# Exploring a minibinder for the ribonuclease VapC

The binder covers a largely helical surface of the bacterial ribonuclease VapC, where nonpolar side chains lie among charged and polar ones.

Target sequence: MSYFDSAYIAKFYVDEPDSEAVRRLAERLARVHCCALGRIEVAGVFHRKWREGAFSEREFHEVLAQFTDDCTAGLWTWLSVTDRLIANAAESLRTLSKRITIRSSDALHLACAREHGLRRVYTNDRRMLRAAPAFGIEAMGI

Starting minibinder: MLDIDRFSDDESAFEIVRDLAEFVRNDDASSPELEQALEVLRRFNSPKARSAILLIRFRFKERAQ

The predicted pose of the binder on its target:
């Protein structure tokens, strides 16, 4: 049982240097969880790839359609953004060391994983890696 | 030698992957059927094939528990 940040889910769909390693990682896991905010974030990665010329218009629409189908099929387990989750993420920021830099979306992801007992989060984001212990989360990259 | 029946019976890679992906999404598929689907799907490198493969792998993990 594992949690991917949205960048890791996006790597499953795009061709980046570490995408194949991420695909193999996902195949070894029993289920992949992510906060529902991640659905927008993944779509944002595809849109950025199109804006930057890495995707043609056809490739962008095809990959987004496949991701949409996968969400409908339950391939990824999306964890709800509730008022309780938002409040818990904000409380975590209240007690977080002033020396730790974290975006609100990062805090939401870490709080979401914690709320569901998902102690392991896959990410390459240095801010999430540094902040994760304060949330009781073991964060790691490949 | 002409093999017109082979061409009329062949599905395009797109149609094969689409049909297998829809089959795999059906929760009724047996593990032997999923293994057969997995062997075929691994021959393709499309997003739909990759997603179907992952769904099969997750189901194997769930059934092993």
């Amino acid at each position: 049982m594992s949690y991917f940040d949205s960048a890791y889910i996006a790597k499953f769909y795009v061709d980046e240097p570490d995408s194949e390693a991420v695909r193999r990682l996902a195949e070894r896991l029993a289920r992949v969880h992510c906060c529902a905010l991640g659905r927008i974030e993944v779509a944002g990665v595809f849109h950025r790839k199109w804006r930057e010329g890495a995707f043609s218009e056809r490739e962008f629409h095809e990959v987004l359609a496949q991701f949409t189908d996968d969400c409908t099929a339950g391939l990824w387990t999306w964890l709800s953004v509730t008022d309780r989750l938002i409040a818990n993420a904000a409380e975590s920021l209240r007690t977080l060391s002033k020396r730790i830099t974290i975006r609100s979306s990062d805090a939401l992801h870490l709080a979401c994983a914690r709320e569901h007992g998902l102690r392991r989060v896959y990410t390459n984001d240095r801010r999430m890696l540094r902040a994760a212990p304060a949330f009781g989360i073991e964060a790691m990259g490949i | 030698m002409l093999d017109i029946d082979r061409f009329s019976d062949d599905e395009s890679a797109f149609e094969i992957v689409r049909d297998l992906a829809e089959f795999v999404r059906n929760d009724d598929a047996s593990s032997p059927e999923l293994e057969q689907a997995l062997e075929v799907l691994r021959r393709f490198n499309s997003p739909k094939a990759r997603s179907a493969i992952l769904l099969i792998r997750f189901r194997f993990k769930e059934r092993a528990q």

The binder's third helix lies across target F12, A26, A30, L75 and W76, with target R23, E27, R31, Q66 and D70 nearby. Every structure and binding effect here, however believable, is computed rather than measured. Mutations always refer to the binder, and each variant is compared with the current lead, initially the starting design.

## L54→S and F58→Y

What happens when helix 3 takes a small polar residue and a hydroxylated ring?

Prediction: The variant ranks far worse. In the lead, L54 touches target F12, A26, E27, L75 and W76, while F58 covers target L29 through V32 and L75. No reliable pose emerges afterward, perhaps because this contact area loses nonpolar bulk.

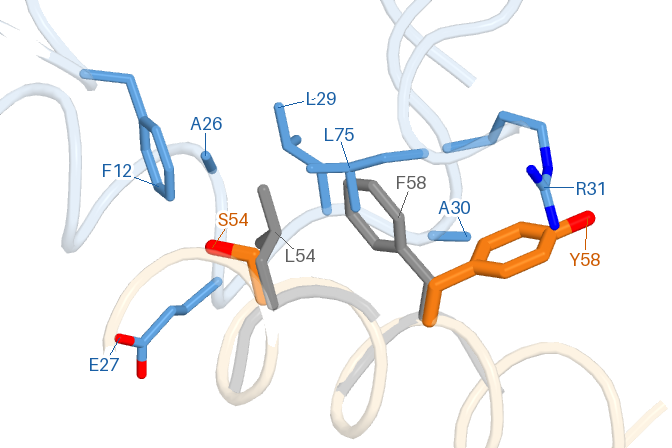
L54→S and F58→Y, overlaid on the earlier pose near target F12, A30 and L75, with old side chains gray, new ones orange and target residues blue. These views use one predicted model apiece and draw its polar contacts as dashes; the text goes by what most predictions agree on, which may be fewer bonds.

## R50→H and L54→F

How do two rings fare in helix 3?

Prediction: They are expected to reduce affinity. H50 still meets target F12 and R23, without arginine's like-charge pairing, and F54 keeps leucine's partners. However, binder F58 loses target L29 and binder K48 stops packing against target Q66, suggesting a subtly altered fit.

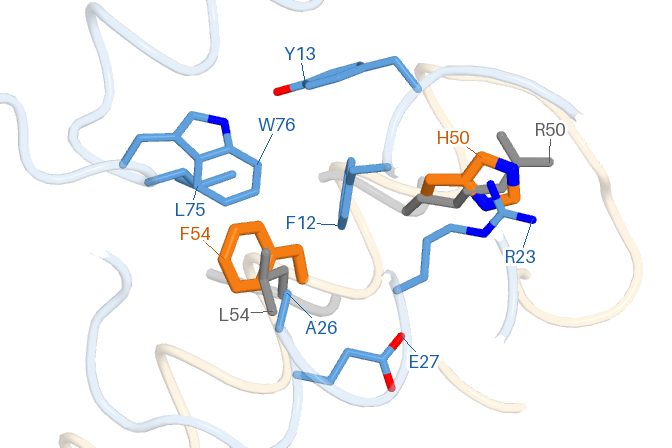
R50→H and L54→F beside target F12, R23, L75 and W76.

## R42→K and F58→Y

What if tyrosine at 58 accompanies a lysine in helix 2?

Prediction: The calculation disfavors the pair. The shorter K42 loses arginine's salt bridge to target E27, although binder R57 forms one instead. Y58 retains target A30, R31 and L75 but gives up L29 and V32. Either loss could matter.

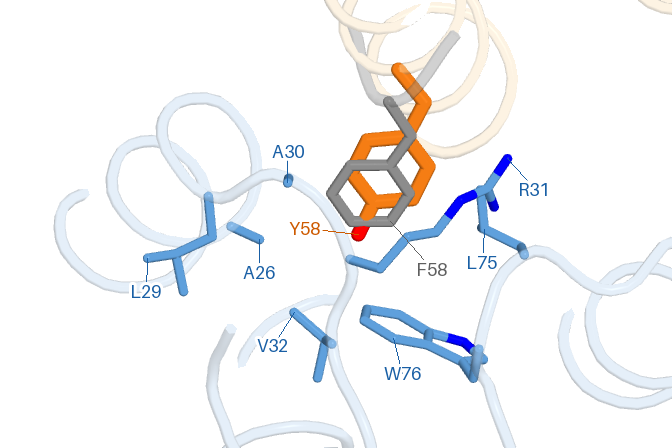
F58→Y beside target L29, A30, R31 and L75.

## K48→Y and Q65→K

Can a lysine leave helix 3 while another appears at the binder's tail?

Prediction: By the model, this variant is much less likely to bind. Y48 rests against target Q66 without lysine's hydrogen bond, and binder R42 loses its bridge to target E27. Position 65 makes no lasting contact either way, so those polar losses are the likelier explanation.

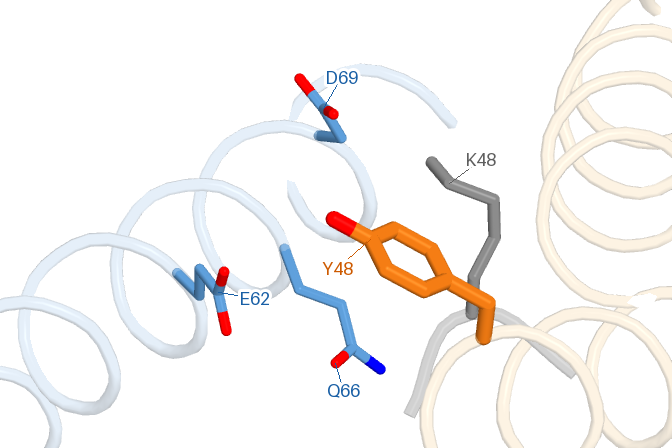
K48→Y beside target E62, Q66 and D69.

## L54→K and K61→V

What comes of moving a positive charge along helix 3?

Prediction: Expected affinity falls sharply. The model finds no dependable placement for the binder. Lysine at 54 would put charge against target F12, L75 and W76, plausibly a costly burial, though replacing K61, which touches target A30, may contribute.

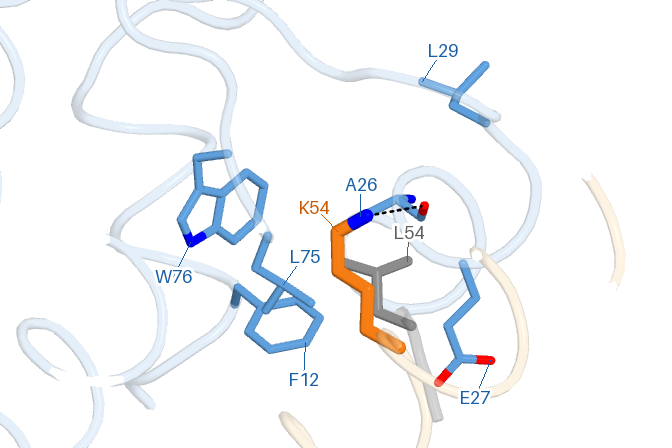
L54→K beside target F12, L75 and W76.

## P47→A and L54→I

How do two nonpolar exchanges in helix 3 compare?

Prediction: They rank far worse. The pose is again uncertain. Isoleucine matches leucine in size but branches nearer the backbone, so shape may matter against target F12 and W76. Removing P47, which meets target Q66, could also alter the start of the helix.

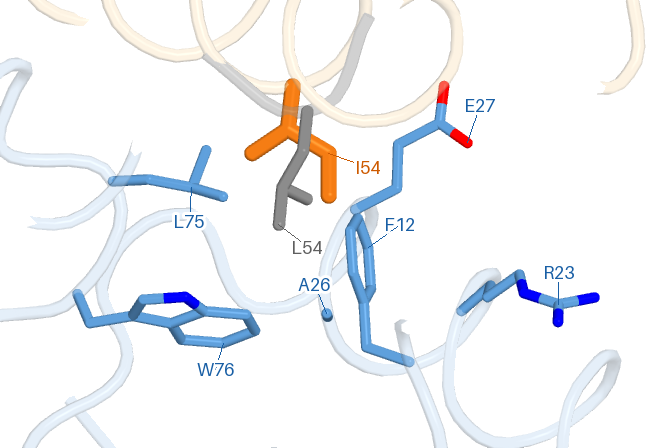
L54→I beside target F12, A26, L75 and W76.

## R50→Y and F58→I

What if helix 3 gains a ring at 50 and loses one at 58?

Prediction: The pair is expected to enhance affinity and becomes the current lead. Y50 keeps contact with target F12 and R23, offering a broad neutral face where arginine brought a like charge. I58 touches only target A30 and L75, while binder I53 now reaches target E27. Relieved repulsion may help, but H50 also removed it in a disfavored variant, and neither mutation is tested alone.

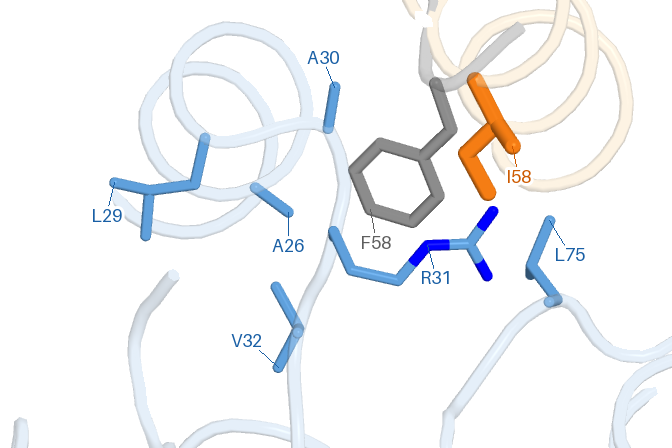
F58→I beside target A30, R31 and L75.

## S51→D and R57→H

How does a more acidic helix 3 fare?

Prediction: The calculation strongly disfavors it. S51 hydrogen-bonds to target D70, whereas D51 bonds to target Q66 and brings its negative charge close to D70. That repulsion probably hurts, despite a new bridge from binder R25 to D70. H57 keeps arginine's contact with target E27.

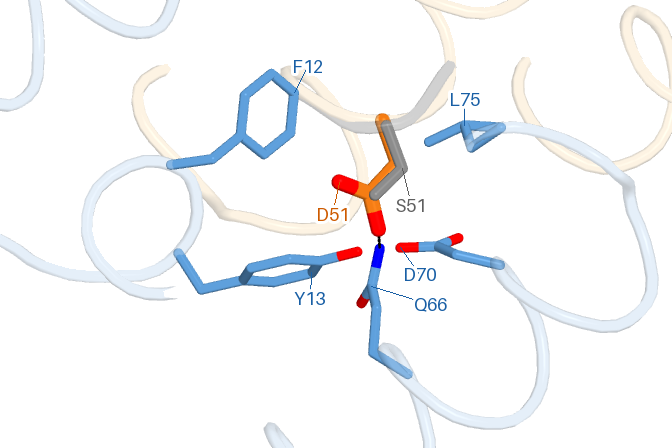
S51→D beside target Q66, D70 and L75.

## R25→H and I58→V

What follows from smaller side chains in helices 1 and 3?

Prediction: Binding becomes much less likely, by the model. No convincing pose remains. R25 only grazes target D69 and A73 in the lead, so suspicion falls on valine's shorter reach toward target A30 and L75, though histidine's effect is unresolved.

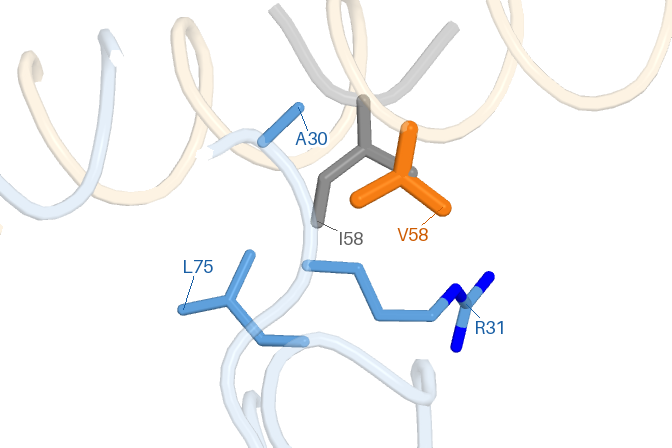
I58→V beside target A30, R31 and L75.

## P47→Y and Y50→W

What do larger aromatics do early in helix 3?

Prediction: The variant ranks far below the lead. Y47 adds target Y13 and V63 to proline's contact with Q66, and W50 extends to target R24 and E27. Yet the binder shifts, separating its K48 from target Q66 and its L54 from target W76. The added bulk seems to displace useful contacts.

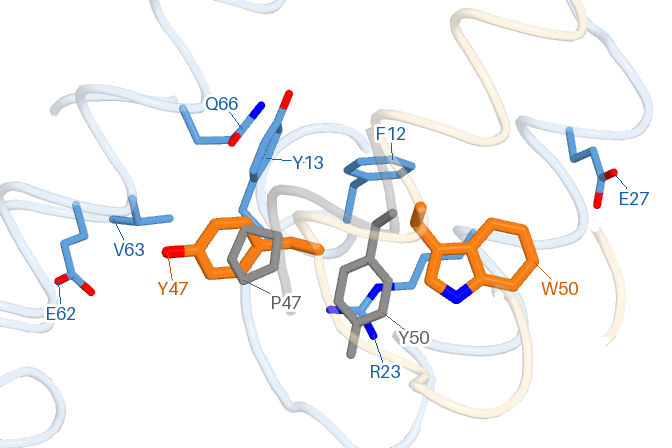
P47→Y and Y50→W beside target F12, Y13, R23 and Q66.

## R25→K and R57→A

What happens when helices 1 and 3 each give up an arginine?

Prediction: The calculation favors this variant, making it the current lead. K25 has no persistent contact where arginine barely reached the target, and A57 still touches target E27. Alanine suits helices and has no flexible chain to immobilize, which may help, but the contacts offer no clear explanation.

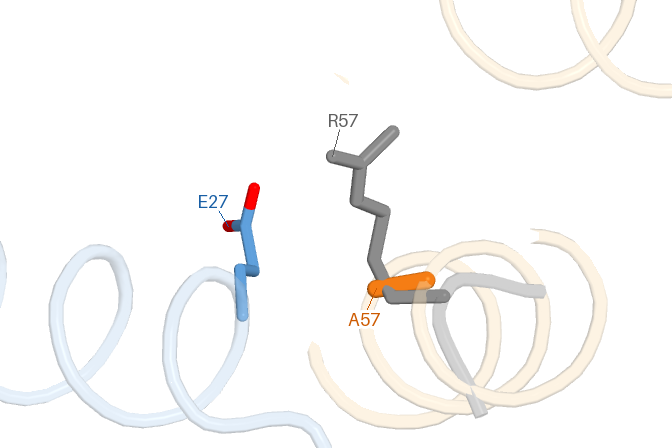
R57→A beside target E27.

## L38→A and I53→A

Do further alanines, in helices 2 and 3, change the picture?

Prediction: They are expected to reduce affinity. A53 only brushes target E27, which isoleucine leaned against. Hydrogen bonds from binder K48 to target Q66 and binder Y50 to target D15 also disappear. Position 38 makes no sustained target contact, but leucine there may support the binder's fold.

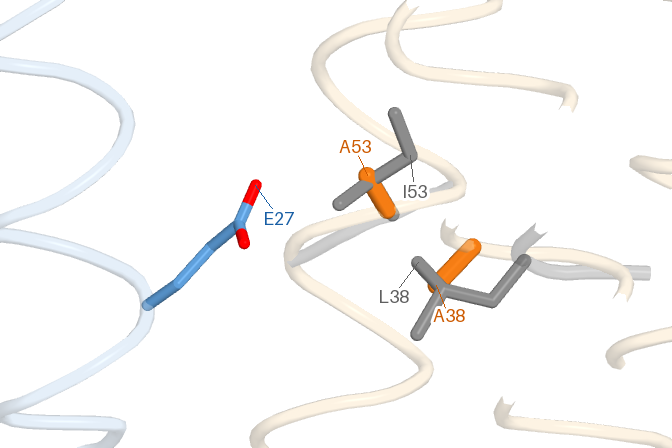
L38→A and I53→A, with target E27.

## D10→M and E22→D

What is the effect of changing two acidic residues in helix 1?

Prediction: The ranking drops steeply. Neither position has a stable target contact before or after. Binder K48 loses its hydrogen bond to target Q66, but the contacts leave so large a drop mostly unexplained.

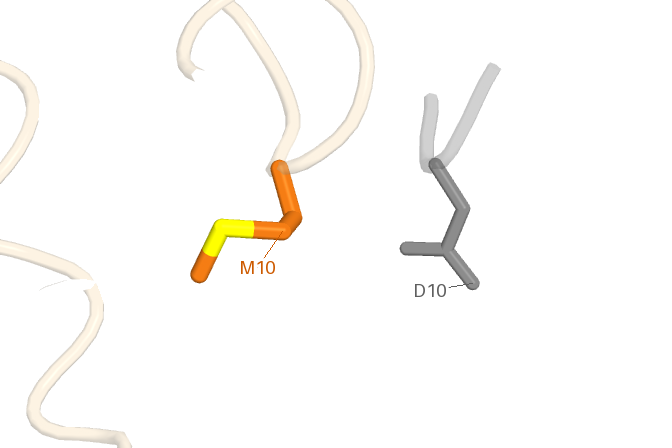
D10→M, with the old binder overlaid on the new pose and no target residue close enough to draw.

## R42→K and S51→Y

How does lysine in helix 2 combine with tyrosine in helix 3?

Prediction: A large reduction in affinity is expected. K42 again forfeits the salt bridge to target E27. Y51 lies against target D70 and L75 without serine's hydrogen bond, and binder Y50 loses target Y13 and D15. The ring may be too bulky for this spot.

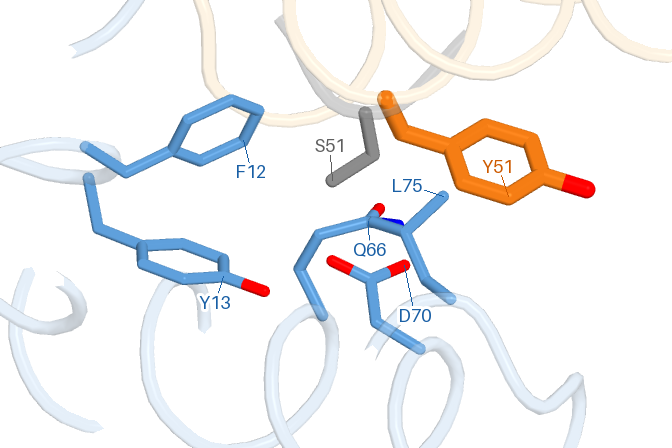
S51→Y beside target Q66, D70 and L75.

## A57→S and E62→G

What about serine and glycine late in helix 3?

Prediction: The variant is less likely to bind, by the model. S57 preserves the contact with target E27, but glycine removes binder E62's salt bridge to target R31. That loss, along with glycine's tendency to loosen helices, is a plausible cause.

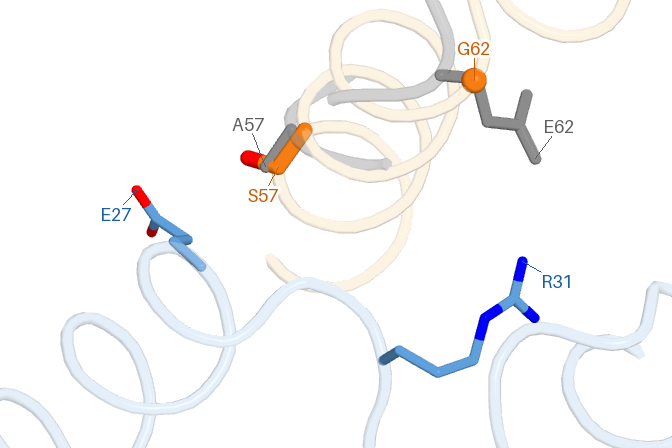
A57→S and E62→G beside target E27 and R31.

## I53→H and L54→Q

How do neighboring polar residues fare in mid-helix 3?

Prediction: The pair ranks worse. H53 adds a hydrogen bond to target E27, and Q54 bonds to the target backbone at A26, E27 and A30. But position 54 loses target W76, and binder R42 loses its salt bridge. The new bonds apparently fail to compensate.

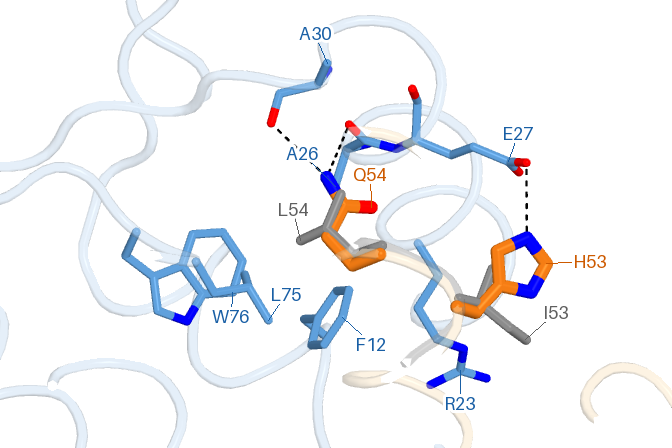
I53→H and L54→Q beside target A26, E27, A30 and W76.

## S51→A and L54→M

What do alanine and methionine bring to helix 3?

Prediction: The calculation disfavors them. A51 cannot hydrogen-bond to target D70 and only skims its surroundings. M54 reaches target A30 but leaves W76, while binder Y50 loses target Y13 and D15. Nonpolar character alone seems insufficient.

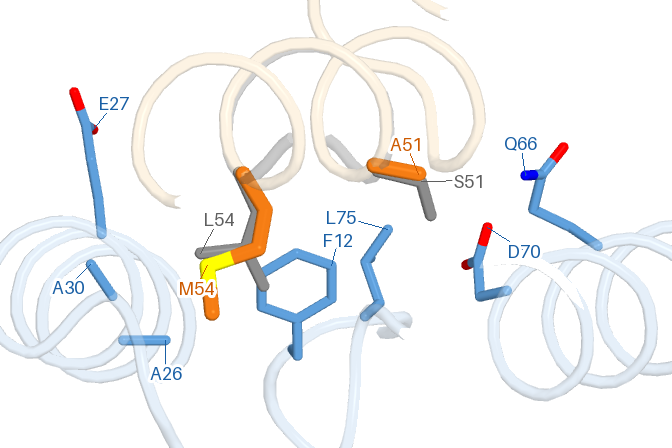
S51→A and L54→M beside target F12, A30, D70 and L75.

## What the predictions favor against VapC

The best design carries R25→K, R50→Y, R57→A and F58→I. It ranks far better than the start, with a confidently modelled interface.

Final sequence: MLDIDRFSDDESAFEIVRDLAEFVKNDDASSPELEQALEVLRRFNSPKAYSAILLIAIRFKERAQ

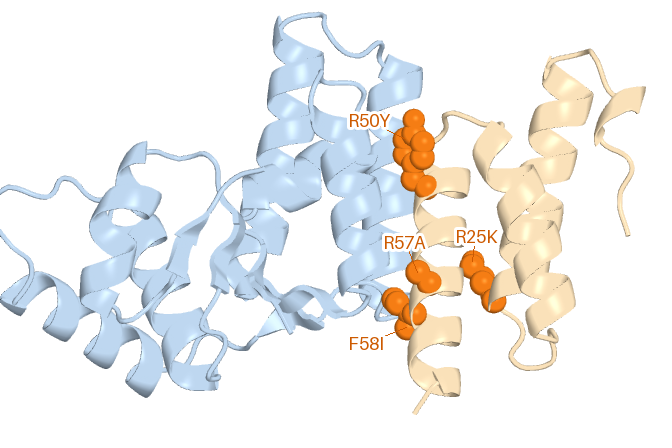
The final complex, with the target pale blue, the binder pale orange and side chains that differ from the start as orange spheres.

Because mutations came in pairs, individual preferences are inferences. The predictions favor leucine at binder position 54, against target F12, A26, L75 and W76; every variant replacing it ranks lower. They favor tyrosine at 50, meeting target F12, Y13 and R23 and hydrogen-bonding to D15, and a small serine at 51, bonding to target D70. Isoleucines at 53 and 58 cover target E27 and A30, while alanine suffices at 57.

Around this center, the favored binder keeps P47 against target V63 and Q66, K48 bonded to target Q66, and K61 bonded to the backbone of target L29. Salt bridges join binder R42 to target E27 and binder E62 to target R31.

The calculations argue against negative charge or bulk at 51, enlarging 47 and 50 together, shrinking 58 to valine, and giving up these polar contacts. Extra contacts appear to offer little when they displace the existing fit.